# Fitting a helical minibinder to Immunity protein 51

A surface that mixes greasy side chains with hydroxyls, carboxylates and exposed backbone poses a double problem: a binder must cover the nonpolar parts while compensating the polar groups for the water they lose. Immunity protein 51, from Pseudomonadota, presents such a surface to a 92-residue minibinder. All structures and mutation effects here are computed predictions, not measurements.

Target sequence: MAISLFCYSSHAAEDVEGILDLLSVRHREFFAGKFLLSSVDDLEGAATCSDSISLEIALEHGMRASCFFLIYLNDKSAAGLLPKVETIIKNALGDSNVLILFNNEERR

Starting binder: HSISLEEFRKIAEEAIERTARRIPEEDRERFRADALEKMEELLRKNRESGEIDLEEDLREFAEYLMARNFPGYADLFYHEVRIVYGKRRAQQ

The predicted pose of the binder on its target:
Amino acid sequence: MAISLFCYSSHAAEDVEGILDLLSVRHREFFAGKFLLSSVDDLEGAATCSDSISLEIALEHGMRASCFFLIYLNDKSAAGLLPKVETIIKNALGDSNVLILFNNEERR
Amino acid sequence: HSISLEEFRKIAEEAIERTARRIPEEDRERFRADALEKMEELLRKNRESGEIDLEEDLREFAEYLMARNFPGYADLFYHEVRIVYGKRRAQQ
């Protein structure tokens, strides 16, 4: 399993997708080859067991999530830059509107 | 949990393209080719049963991609499969 950040947000999925598109452009050189962003998974109206598990994990960490996405560490030598990725995401979505879990376990 | 061969093809083809758009351009065509080849292999392997096991066959898919030096892309692909599957279920 690769190293990844599980990012849950209380914002609507389409809003987060738009913000991530903008961040990908703004920070293109920083992310290039190092960090890969997934699509945003819409948890509102969750119809699957895995959607319920995602909601439950976020609730256990204090958030009623509307969506989530993953940031994969594609280049292991960039692991030291993960705190900067976390800061970029928190600044863009708001500290209180995003929950970041390292490998879906450790709150960052 | 299992889905039909037809359903798997639709989900996998969409997930492959979604993943390809998110990886570096120099890897896209090779990723598409390798992923599509493995998709077709899984479809052939399961022709008699008519079903794809979303746990076991997806794990084999991911292991194949990892072996071809796509470890991060394999994880991304699995995530995109989950999204496409969920969207199709919600529409039923």

The binder lays helix 4 across the target's strands and neighboring loops, with support from helix 1. Each variant is made from the reference, the best design so far, and compared with it. Mutations always refer to the binder.

## Helices 1 and 4 against the target

With Arg89Lys, predicted binding holds. The arginine, on helix 4, only grazes target Ala47 and Thr48, and lysine keeps the charge without finding a steady partner. There seems to be little to lose here. Ties are not carried forward, so the start remains the reference.

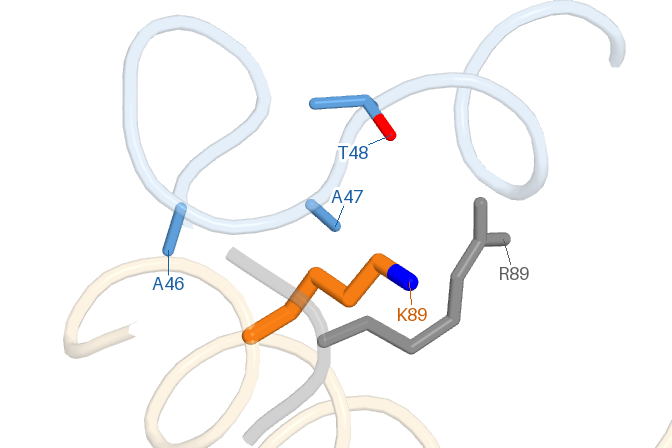
Arg89Lys near target Ala46, Ala47 and Thr48, with the old side chain gray, the new one orange and target residues blue. These views use one predicted model apiece and draw its polar contacts as dashes; some don't hold up in repeat predictions, and the text doesn't count them.

For the Leu76Tyr variant, predicted affinity declines. Leucine rests against target Ser38 and Tyr72, whereas the variant cannot be placed on the target with confidence. The larger, rigid ring may not fit this space, and leucine stays.

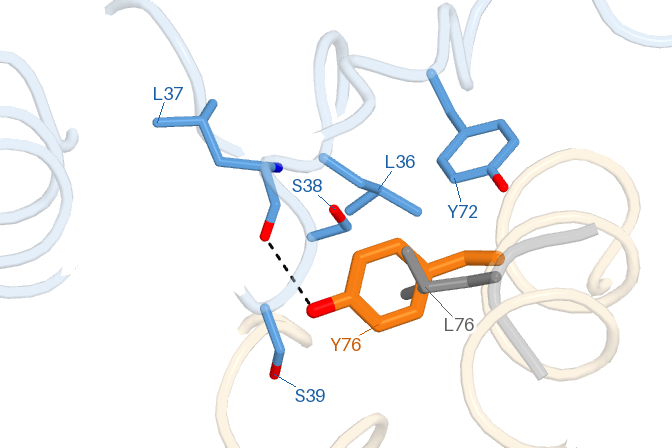
Leu76Tyr beside target Leu36, Ser38 and Tyr72.

Arg22Thr registers as flat in computed affinity. From helix 1, arginine forms a salt bridge with target Glu17, lies against Ser38 and Ser39, and hydrogen-bonds to Ser39. The short threonine merely brushes target Leu36 and Leu37, while binder Tyr73 shifts its packing from target Leu36 to Tyr72. The arginine's contacts apparently matter less than they seem to, or the rearrangement compensates.

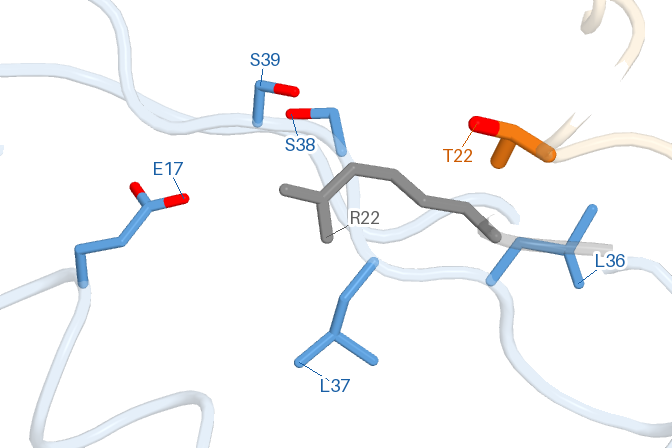
Arg22Thr with target Glu17 and Leu36 through Ser39.

In modelled binding, the Tyr73Glu variant is essentially unchanged. The mutation replaces a ring that covers target Leu36 with a carboxylate. The variant's placement is uncertain, so contacts cannot explain the tolerance.

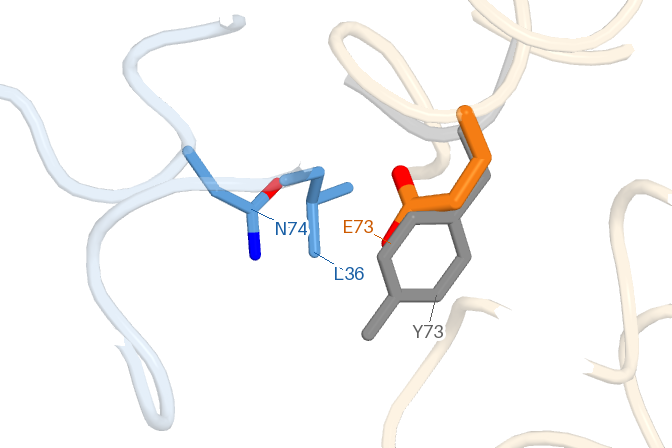
Tyr73Glu near target Leu36 and Asn74.

The expected affinity of the Asp75Gln and His79Asn variant decreases. In the reference, Asp75 meets target Tyr72 through packing and a backbone hydrogen bond. His79 sits against target Ser38, Phe68 and Leu70, hydrogen-bonding to Ser38 and the Ser39 backbone. No reliable complex emerges for the pair, and neither mutation can be blamed individually.

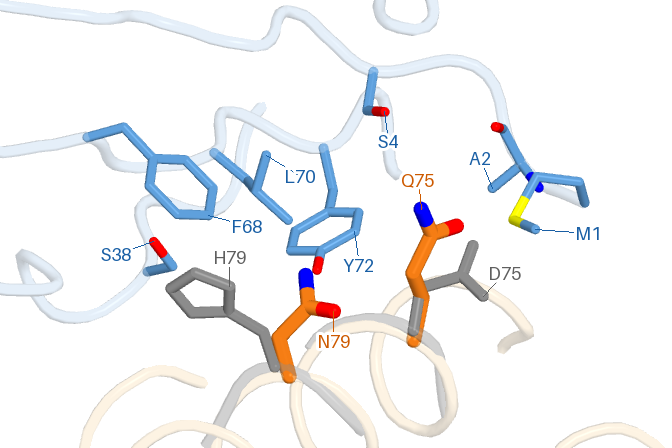
Asp75Gln and His79Asn laid onto the reference pose, near target Ser38, Phe68, Leu70 and Tyr72.

## Around the target's loops

Pro24Phe makes no appreciable difference to predicted complex formation. This binder loop proline just reaches target Leu36, while phenylalanine spreads over target Ala32, Gly33, Lys34, Leu36 and Asn74. Losing proline's rigidity may offset the added packing. A broader footprint does not guarantee a better design.

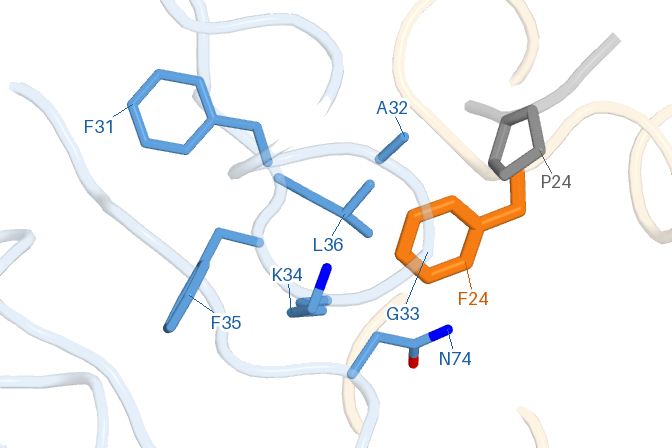
Pro24Phe beside target Phe31 through Leu36, and Asn74.

With Arg22Trp and Leu76Glu together, predicted binding worsens, and the docking is uncertain. Tryptophan cannot reproduce arginine's salt bridge to target Glu17, and glutamate puts a charge where leucine meets target Ser38 and Tyr72. Burying that charge is a plausible cost, although tryptophan's bulk could also contribute.

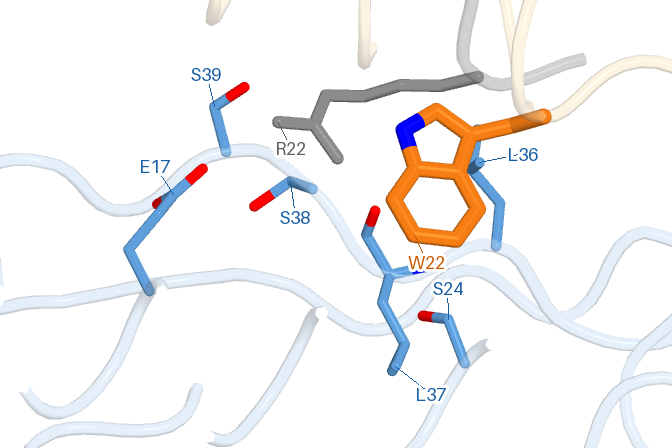
Arg22Trp with target Glu17, Ser24 and Leu36 through Ser39.

For the Gly86Tyr variant, computed affinity holds steady. Glycine, on helix 4, scarcely meets target Thr48. Tyrosine reaches target Ala46 and Cys49 and hydrogen-bonds to the backbone of Ser50 and Asp51. Among other adjustments, binder Arg82 loses a hydrogen bond to target Ser50, so gains and losses may cancel.

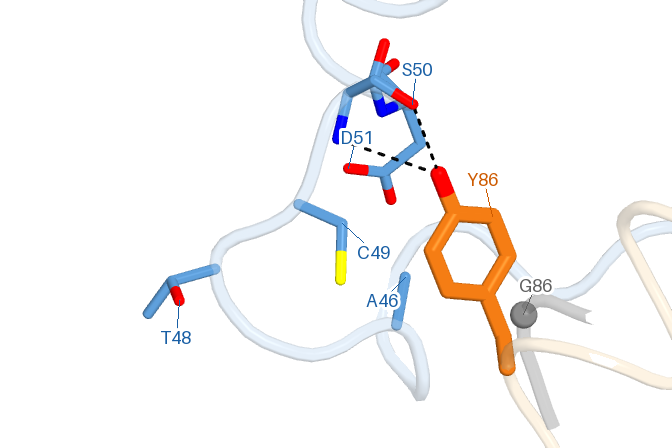
Gly86Tyr near target Ala46, Cys49, Ser50 and Asp51.

Arg82Pro with Ile83Asp sends predicted affinity down. Arg82 forms salt bridges with target Asp41 and Asp51, hydrogen-bonds to Ser50 and Ser54, and leans on Phe68, while Ile83 touches target Ser39 and Asp41. The variant has no dependable pose, but chemistry suggests two problems. Proline removes a positive charge and tends to break helices, and aspartate brings a negative charge toward an acidic patch.

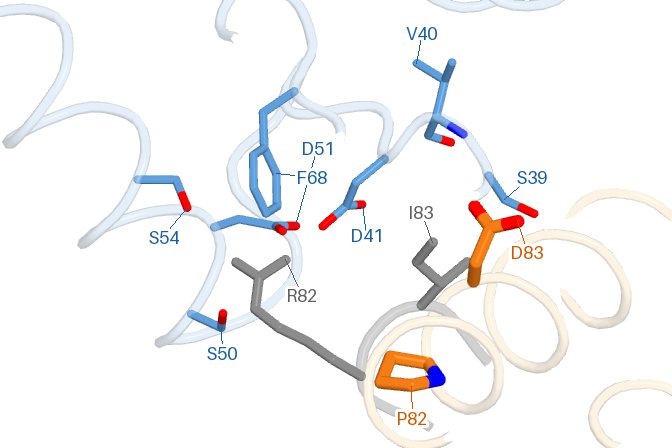
Arg82Pro and Ile83Asp with target Ser39, Asp41, Asp51 and Phe68.

In modelled binding, the His79Thr and Ile83Arg variant is impaired. Threonine may be too short to replace histidine against target Ser38, Phe68 and Leu70. Arginine complements target Asp41 in charge but may be too long for isoleucine's place. With no trustworthy structure, both ideas remain conjecture.

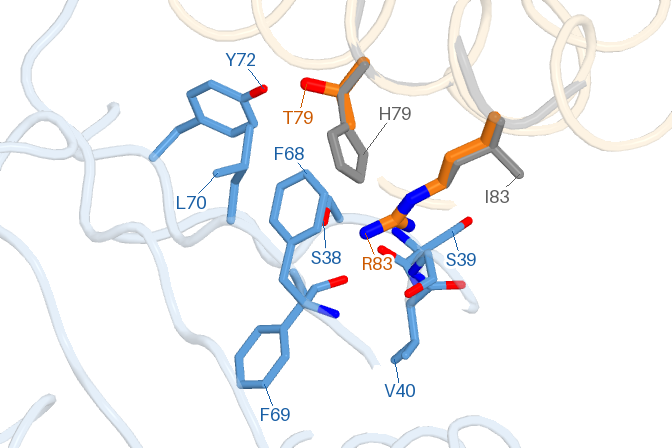
His79Thr and Ile83Arg laid onto the reference pose, near target Ser38, Asp41, Phe68 and Leu70.

The Gly86Thr variant's expected affinity is maintained. Glycine's glancing contact with target Thr48 gives way to no stable contact, and binder Arg82 again loses a hydrogen bond to target Ser50. Position 86 thus accepts very different sizes without evident benefit.

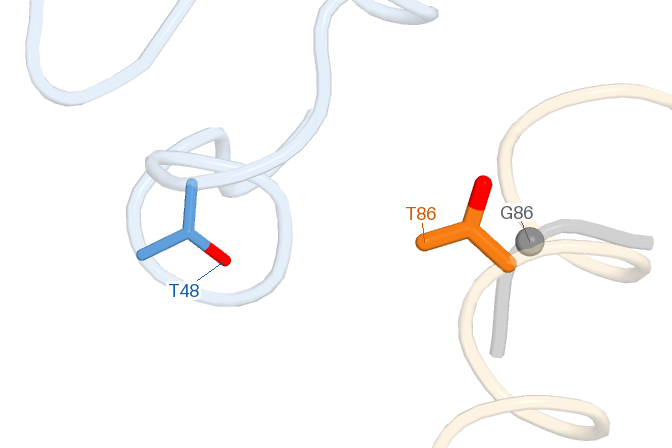
Gly86Thr beside target Thr48.

## The strand contact and the binder's N-terminus

Leu76Met leaves predicted complex formation about the same. Methionine preserves leucine's contacts with target Ser38 and Tyr72 and adds Leu36 and Leu37. Set beside the tyrosine and glutamate variants, this suggests that the site suits a medium-sized, nonpolar side chain.

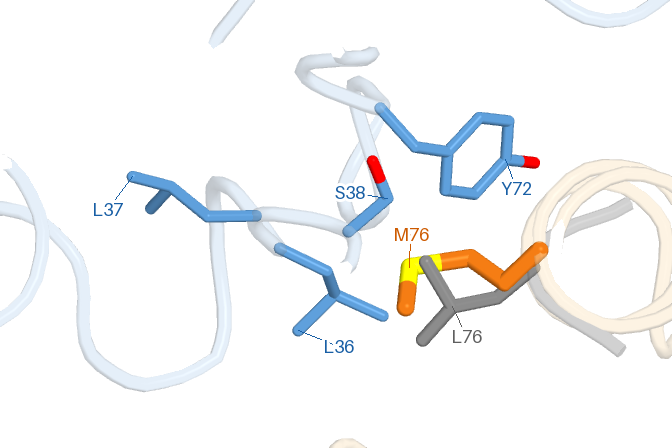
Leu76Met among target Leu36, Leu37, Ser38 and Tyr72.

With Ser2Lys, computed binding holds. Neither side chain, on the binder's first strand, makes lasting contact with the target, which probably explains the indifference. The reference is still the starting design.

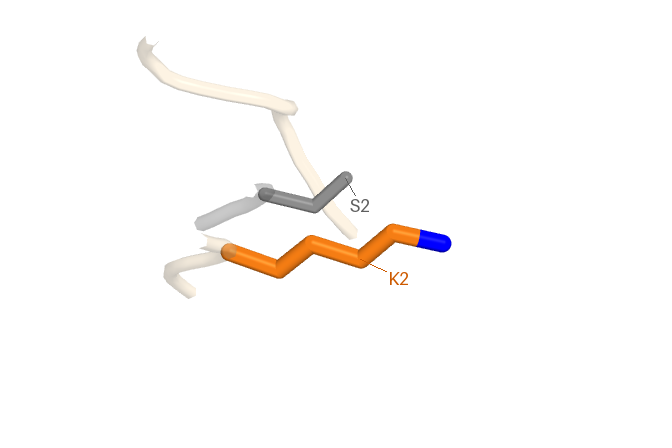
Ser2Lys, with no target residue close enough to draw.

## Along helix 4 and the loop before it

For the Ile83His variant, predicted affinity improves greatly. Isoleucine simply lies against target Ser39 and Asp41. Histidine keeps the Ser39 packing and hydrogen-bonds to Asp41, plausibly giving the carboxylate a partner that a hydrocarbon cannot supply.

Elsewhere, binder Arg22 gains a hydrogen bond to the target Leu37 backbone, and binder Tyr73 and Asp75 pick up packing against target Asn74 and Met1, respectively. Binder Arg82 gives up a hydrogen bond to target Ser50. This variant becomes the reference.

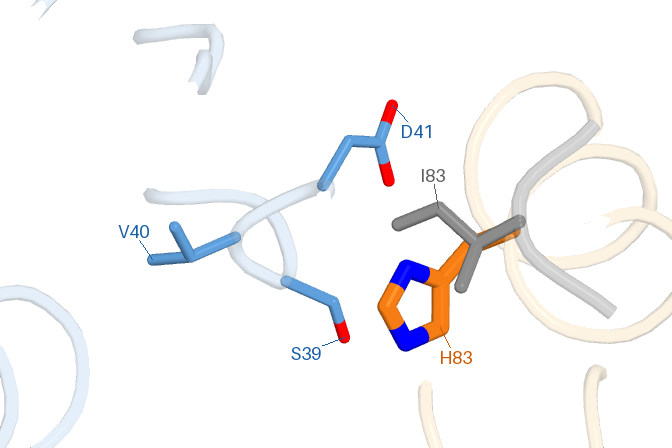
Ile83His with target Ser39, Val40 and Asp41.

His83Val takes computed affinity sharply down. Valine touches target Ser39 and Asp41 but cannot make histidine's hydrogen bond. The binder also shifts, losing the salt bridge from its Arg22 to target Glu17 while gaining one from its Arg82 to target Asp41. The result supports the inference that nonpolar packing at position 83 is a poor substitute for hydrogen bonding, and His83 stays.

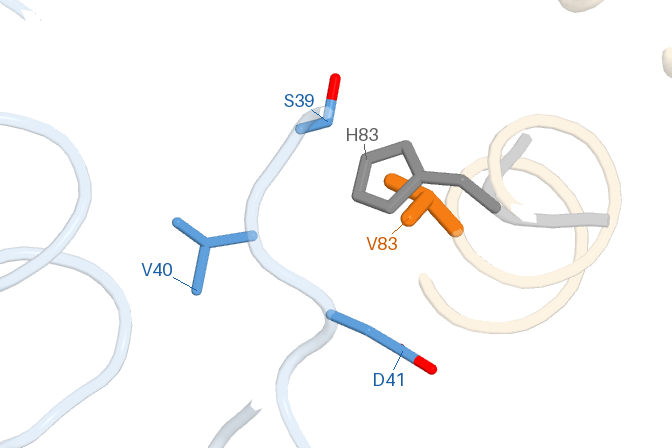
His83Val with target Ser39, Val40 and Asp41.

In modelled binding, the Phe70Pro and His79Asn variant is improved. In the binder's loop, Phe70 has no steady target partner, and proline only skims target Asn74. Asn79 trades histidine's contacts with target Ser38, Ser39, Phe68 and Leu70 for packing against Tyr72, while binder Arg82 gains a salt bridge to target Asp41.

Proline might stiffen the approach to helix 4, but the credit cannot be divided. Recall that His79Asn also appears in an unfavorable pair, on a different background. Both mutations enter the reference.

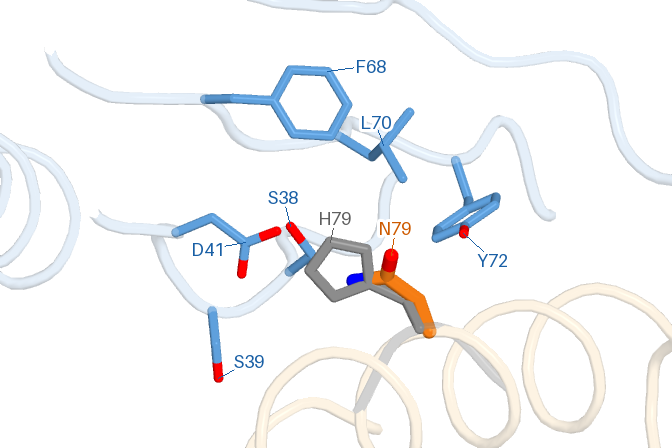
His79Asn among target Ser38, Phe68, Leu70 and Tyr72.

The expected affinity of the Asp75Phe and His83Ile variant decreases steeply. Phe75 still contacts target Tyr72 but lacks aspartate's hydrogen bond to the target Ala2 backbone. Ile83 likewise retains packing but forfeits the hydrogen bond to target Asp41. Binder Gly72 and Tyr73 lose hold of target Asn74 as well. The single mutations at position 83 suggest it accounts for much of the drop, leaving the share of Phe75 unknown. Neither mutation is kept.

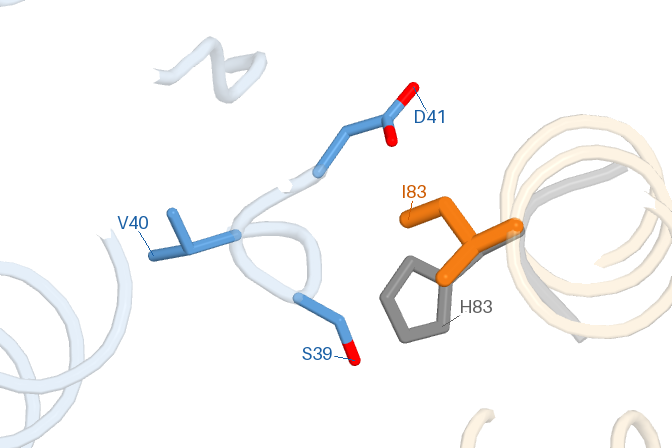
His83Ile with target Ser39, Val40 and Asp41.

Gly72Ala brings a gain in predicted complex formation. Glycine's backbone hydrogen bond to target Asn74 is replaced by alanine packing against that residue, while binder Tyr73 loses its own contact there. The methyl group may fill a small gap, and alanine's greater helix propensity may steady helix 4. The mutation is carried forward.

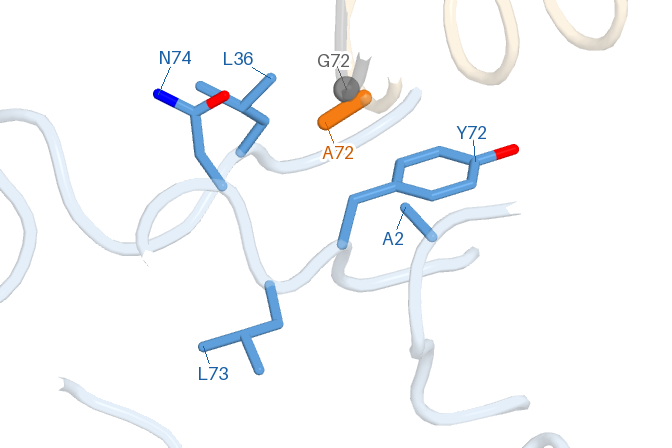
Gly72Ala near target Leu36, Tyr72, Leu73 and Asn74.

## The interface as a whole

The best design combines Phe70Pro, Gly72Ala, His79Asn and Ile83His. It is predicted to bind far better than the start, with a confidently modelled interface.

Final binder: HSISLEEFRKIAEEAIERTARRIPEEDRERFRADALEKMEELLRKNRESGEIDLEEDLREFAEYLMARNPPAYADLFYNEVRHVYGKRRAQQ

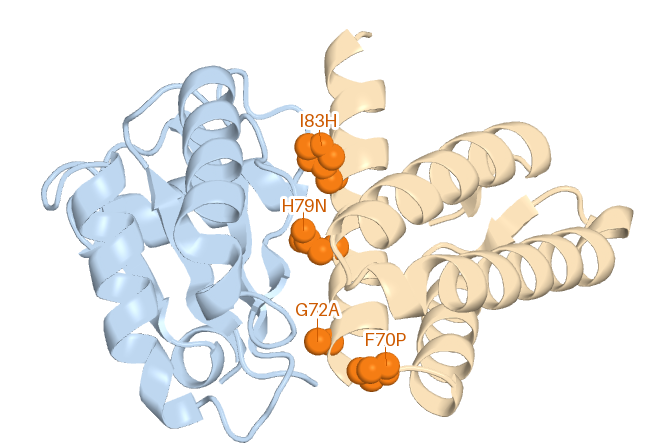
The final complex, with the target pale blue, the binder pale orange and side chains that differ from the start as orange spheres.

Above all, the predictions favor histidine at binder position 83, where it hydrogen-bonds to target Asp41. They also favor Ala72 against target Asn74, Pro70 and Asn79 as a pair, and leucine or methionine at position 76 over target Ser38 and Tyr72.

The favored design retains binder Arg82 opposite target Asp41, binder Asp75 against the target's N-terminus and Tyr72, and binder Arg18 and Glu80 hydrogen-bonded to target Ser39, although no variant isolates their contributions. Binder positions 2, 22, 24, 73, 86 and 89 tolerate the single mutations tried, without predicted gain.

The predictions disfavor isoleucine or valine at position 83 and tyrosine at 76. Less directly, paired mutations warn against acids at either position and proline at 82. Overall, they favor matching this target's polar groups and fitting compactly over simply covering more of its surface.